The target is a PadR family transcriptional regulator.

Target sequence: MNLSKDLMAASSTPIVLGVIAEGETYGYEIVKRVEELSGGILTWTDGMMYPLLHRLEKQGYLVARWRLADSGRKRKYYAITDLGKQAILEQRQQWRVINNALNTLWNNPYDFQPA

Starting binder sequence: GTEDLDRLIAVNARQARAGGSRYWGEAYRAFSRVRRRIDSGESSEEEIERLAAAASHFFFAAIFFILNARLPDQ

All structures and effects on binding described here are computed, and none is measured.

## Variant 1: S21N+H57S

S21N+H57S probably lowers predicted affinity, so the starting design remains the parent. Binder H57, on helix 3, lies against target W95, I98, N99 and L102, whereas loop residue S21 has no stable partner. The variant cannot be placed reliably on the target. Loss of the histidine ring is the likelier cause, although neither swap is tested alone.

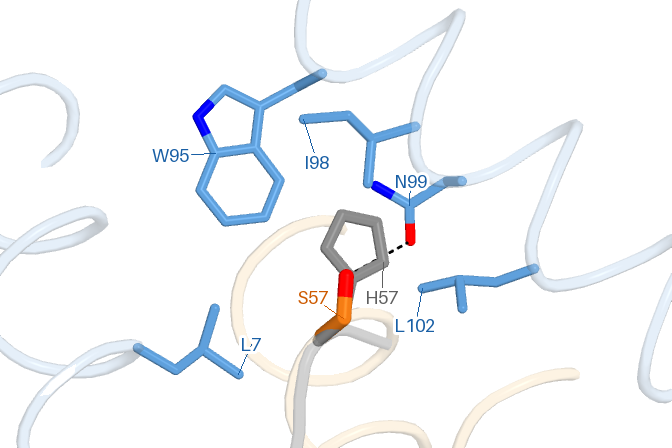
H57S with target W95, I98, N99 and L102, showing the old side chain in gray, the new in orange and target residues in blue. Only one of the repeated predictions is pictured each time, with dashes for its possible hydrogen bonds; the description keeps to bonds found in a majority of the models.

## Variant 2: A52Y

The A52Y variant shows better predicted binding and becomes the parent. Alanine at this helix 3 position reaches only target M1. Tyrosine spans M1, N2 and L3 and hydrogen-bonds to the M1 backbone, suggesting that a larger side chain helps by covering more of the target's N-terminus.

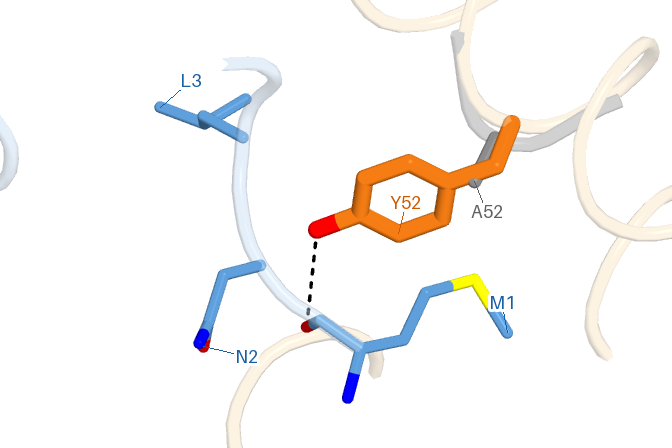
A52Y beside target M1, N2 and L3.

## Variant 3: H57N+I63F

As a result of H57N+I63F, much predicted affinity is lost, and the parent is kept. On its helix 3, H57 contacts target W95, I98 and L102 and hydrogen-bonds to N99, while I63 meets target I15, L37 and S38. No dependable complex emerges for the variant. Reduced packing at 57 or crowding at 63 could be responsible.

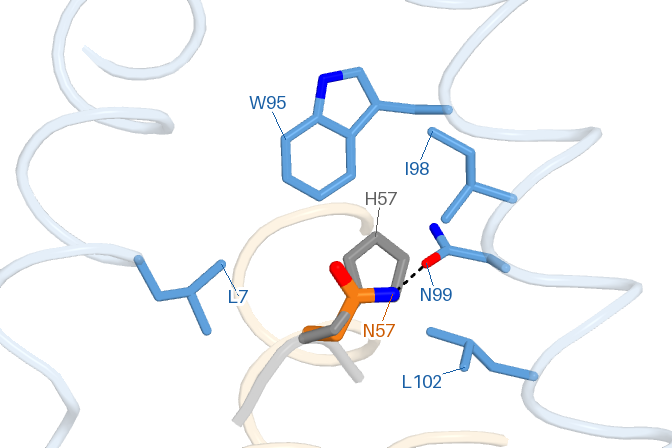
H57N among target W95, I98, N99 and L102.

## Variant 4: I48K+F59D

The computed effect of I48K+F59D on binding is strongly unfavorable, and both helix 3 swaps are dropped. Binder I48 touches target M1, and binder F59 rests among target L3, S38, I41 and L42. The variant's placement is uncertain, but burying charges on these largely nonpolar surfaces is plausibly costly.

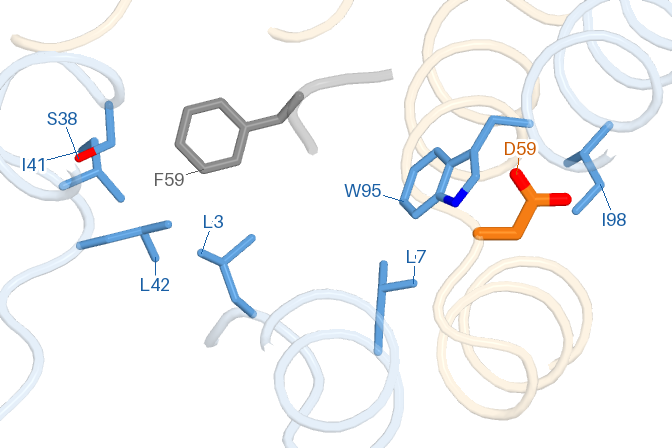
F59D overlaid on the parent's pose, with target L3, S38, I41 and L42.

## Variant 5: N68T

Introducing N68T brings a large improvement in predicted binding and a new parent. At the end of binder helix 3, asparagine contacts only target R92. Threonine sits against target I88 and hydrogen-bonds to R92 through both backbone and side chain. Its compact, branched shape may seat the helix better, as binder F64 and L67 also gain contacts.

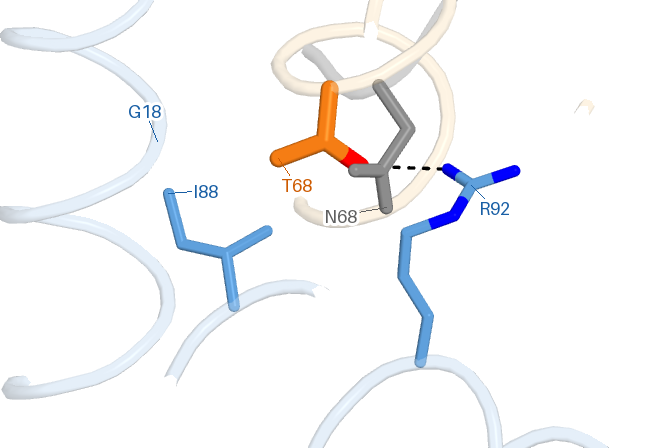
N68T near target G18, I88 and R92.

## Variant 6: D4L+Q74L

D4L+Q74L probably raises predicted affinity, and both swaps are carried forward. On binder helix 1, D4 only grazes target M1 and N2, whereas leucine settles against N2 and I41. At the binder's C-terminus, Q74 has no lasting contact, whereas leucine reaches target L89. Either new nonpolar contact could supply the gain.

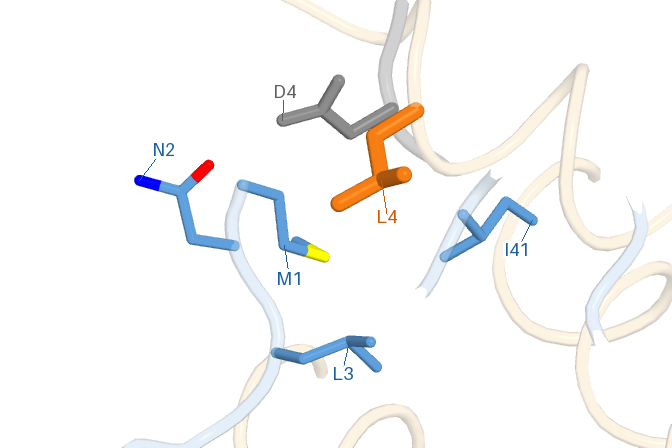
D4L with target M1, N2, L3 and I41.

## Variant 7: F65N

The F65N variant shows poorer modelled binding and is set aside. On binder helix 3, F65 lies along target R92, W95 and R96, where a ring can pack against both tryptophan and the arginine stems. The short, polar asparagine holds none of these contacts, which likely explains the decline.

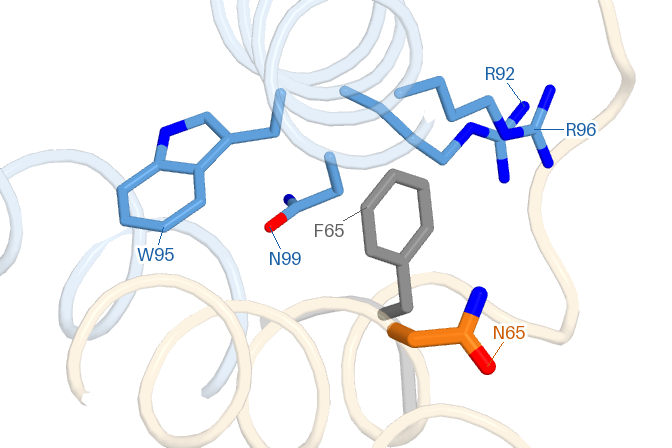
F65N facing target R92, W95 and R96.

## Variant 8: S56R+L74Y

With S56R+L74Y, predicted affinity is lost, and the parent stands. Binder S56, on helix 3, brushes target L3 and L7, while arginine packs against L7 and A10. Tyrosine at binder position 74 gives up the leucine's contact with target L89, and binder F60 loses target M8. The cost cannot be assigned to either swap.

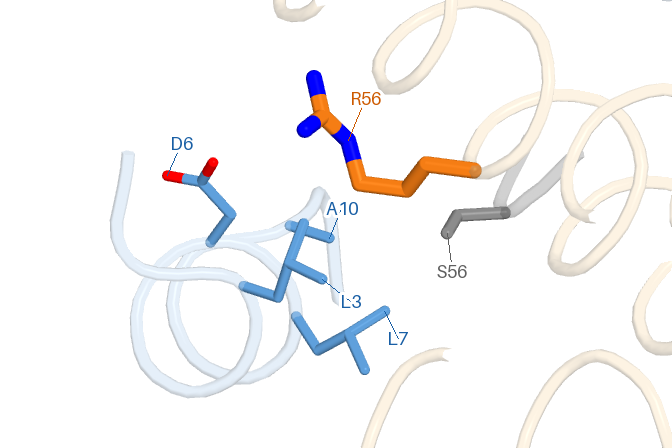
S56R beside target L3, D6, L7 and A10.

## Variant 9: I63V

The predicted effect of I63V on binding is unfavorable, so isoleucine stays. Binder I63 contacts target I15 and S38, while valine keeps I15 and trades S38 for L37. This exchange does not clearly explain the result, though valine, one carbon smaller, may fill the site less completely.

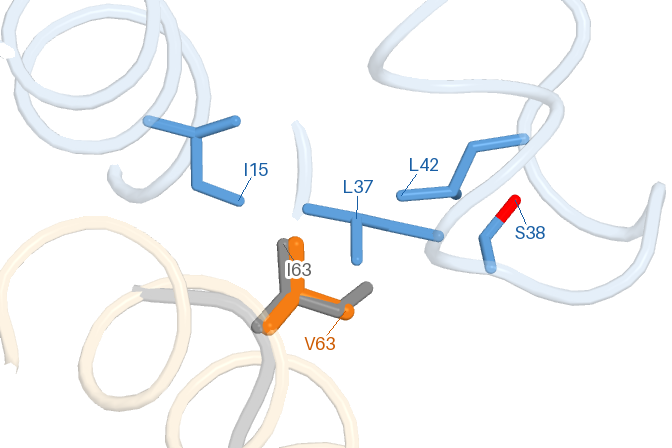
I63V among target I15, L37, S38 and L42.

## Variant 10: Y52F

Introducing Y52F gives no real shift in predicted binding, and the parent keeps tyrosine. Both rings cover target M1, N2 and L3, and the earlier hydrogen bond to M1 is already absent in this parent. The advantage over alanine therefore seems to come from the ring rather than the hydroxyl.

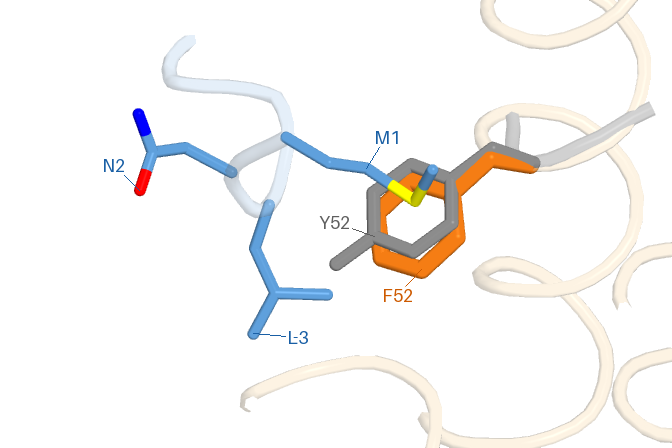
Y52F beside target M1, N2 and L3.

## Variant 11: E26Q

E26Q probably makes no real difference to predicted affinity and is not retained. On binder helix 2, glutamate scarcely reaches target N103, while glutamine hydrogen-bonds to it. The new bond may do little more than replace bonds to water.

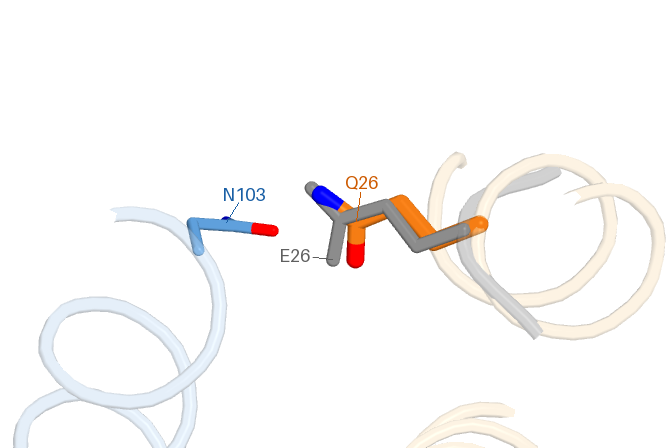
E26Q opposite target N103.

## Variant 12: L67M

The L67M variant shows much poorer predicted binding, so leucine is kept. On binder helix 3, L67 nestles among target I15, G18, V19, E22, R33 and L37. Methionine loses I15 and R33, and binder T68 loses a hydrogen bond to target R92. Both side chains are hydrophobic, so the pocket appears to favor leucine's branched shape.

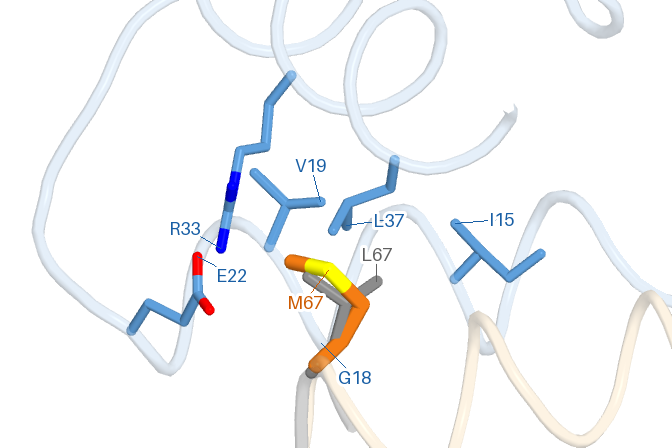
L67M among target I15, G18, V19, E22, R33 and L37.

## Variant 13: T68I

As a result of T68I, predicted affinity is neither gained nor lost, and threonine remains. Isoleucine leans on target R92 without threonine's hydrogen bonds or its contact with target I88, while binder L74 picks up target K85 and I88. Those bonds thus look dispensable, and the β-branched shape common to both residues may matter more.

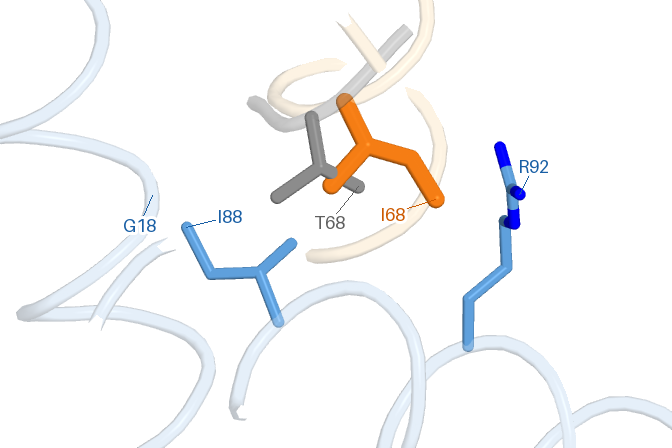
T68I near target G18, I88 and R92.

## Variant 14: R22Q

The computed effect of R22Q on binding is essentially null, leaving the parent unchanged. Arginine on binder helix 2 only skims target N100, and glutamine finds no consistent partner, as fits a position peripheral to the interface.

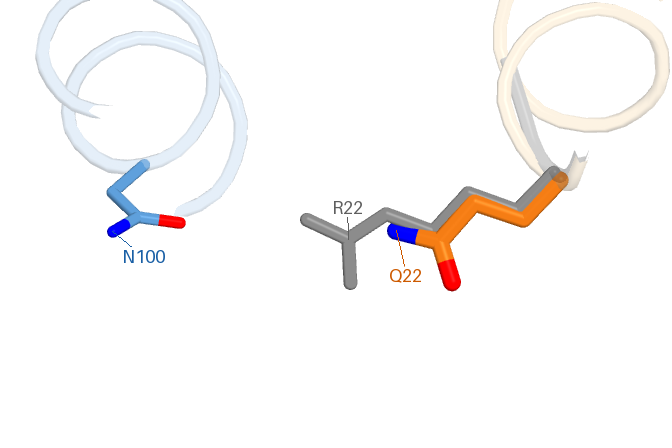
R22Q near target N100.

## Variant 15: V11H+T68W

Introducing V11H+T68W produces a decline in predicted binding, and neither swap is kept. On binder helix 1, V11 contacts target G39 and I41, while histidine contacts S38 and G39 and hydrogen-bonds to the L37 backbone. Tryptophan spreads over target P14, I88, Q91 and R92 but lacks threonine's hydrogen bonds. Binder Q15 and H57 also lose hydrogen bonds, so either bulkier residue may unsettle the fit.

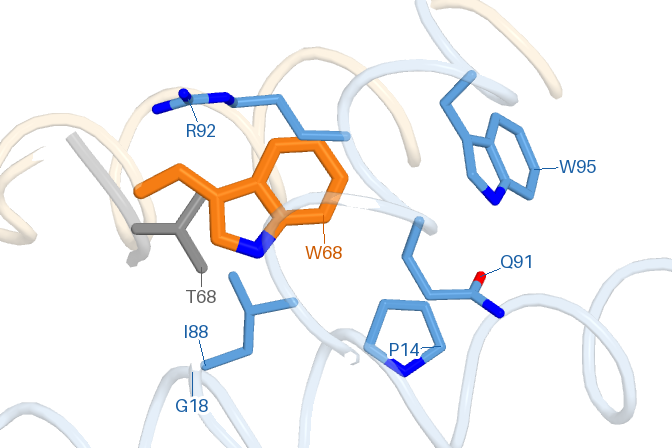
T68W with target P14, I88, Q91 and R92.

## Variant 16: I63W+A69E

I63W+A69E probably causes a large loss in predicted affinity, so the parent is retained. Tryptophan keeps isoleucine's contacts with target I15 and S38 and adds V34, L37 and L42, but binder Q15, F59 and I66 lose nearby interactions. Binder loop position 69 hardly reaches target R92 as either residue. Crowding by tryptophan is plausible, though a contribution from glutamate cannot be excluded.

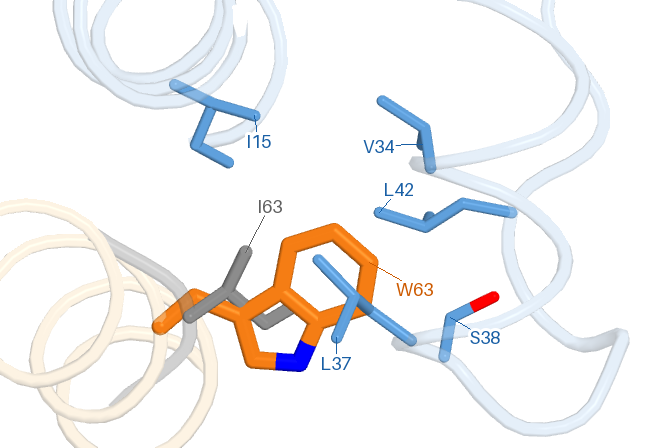
I63W among target I15, V34, L37, S38 and L42.

## Variant 17: R33E+A53E

The R33E+A53E variant shows better predicted binding and becomes the parent. Binder R33, on helix 2, rests on target W106 and hydrogen-bonds to its backbone, and glutamate gives up both interactions. On helix 3, A53 grazes target L7, and glutamate only grazes S4 and L7. The contacts do not explain the gain, which might reflect the binder's more negative charge.

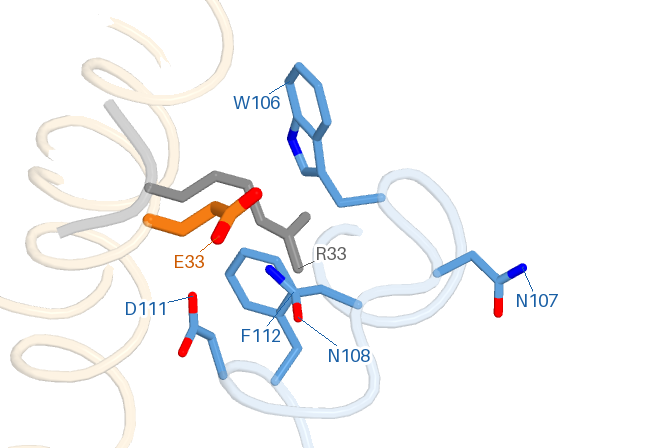
R33E near target W106, N107, N108, D111 and F112.

## Variant 18: H57E+F60W

With H57E+F60W, predicted affinity falls sharply, and both swaps are discarded. In the parent's helix 3, H57 contacts target L7 and L102, and F60 is surrounded by target L7, M8, S11, I15, L42 and W95. The variant has no well-defined binding mode. A charge beside the leucines, an oversized ring, or both could account for this.

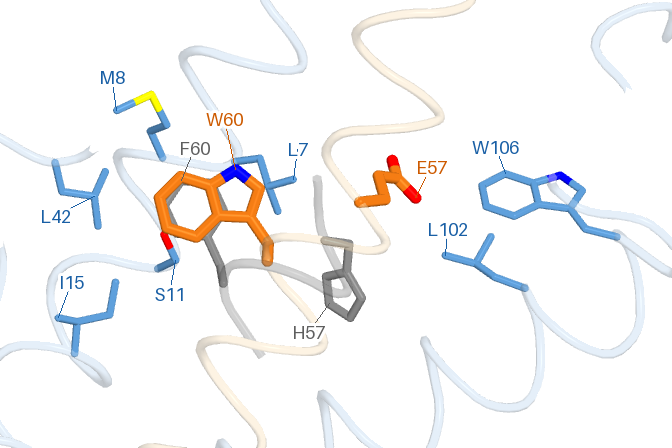
H57E+F60W with target L7, M8, S11, I15, L42 and L102.

## Final design

The best design overall is variant 17, which carries D4L+R33E+A52Y+A53E+N68T+Q74L and is predicted to bind far better than the starting design.

Final binder sequence: GTELLDRLIAVNARQARAGGSRYWGEAYRAFSEVRRRIDSGESSEEEIERLYEAASHFFFAAIFFILTARLPDL

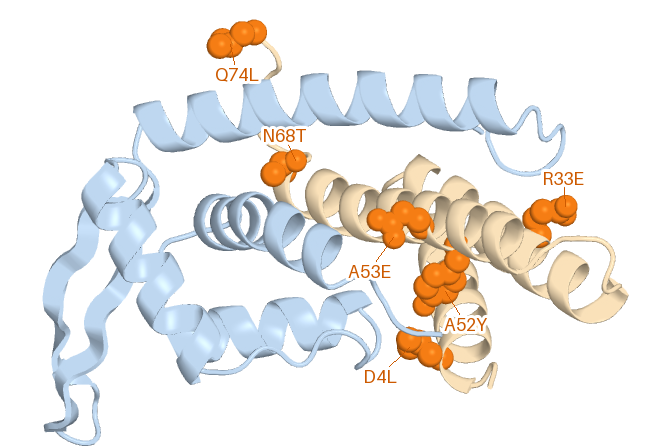
The final complex, with the target in pale blue, the binder in pale orange and side chains that differ from the start as orange spheres.

## What the predictions favor

The predictions favor a closely fitted hydrophobic face on binder helix 3. F58, F60 and F64 make broad contacts, although none is varied alone. Single swaps support an aromatic ring at 52, isoleucine over valine at 63, phenylalanine over asparagine at 65, leucine over methionine at 67, and a β-branched threonine or isoleucine at 68. At the binder's edges, leucines at 4 and 74 and glutamates at 33 and 53 are favored as pairs, while glutamine at 22 or 26 changes little.

The predictions argue against shortening or reshaping the well-fitted side chains at binder positions 63, 65 and 67. With less certainty, because the swaps come in pairs, they also favor keeping H57, avoiding charge at 48 and 59, and avoiding larger aromatic residues at 60, 63 and 68.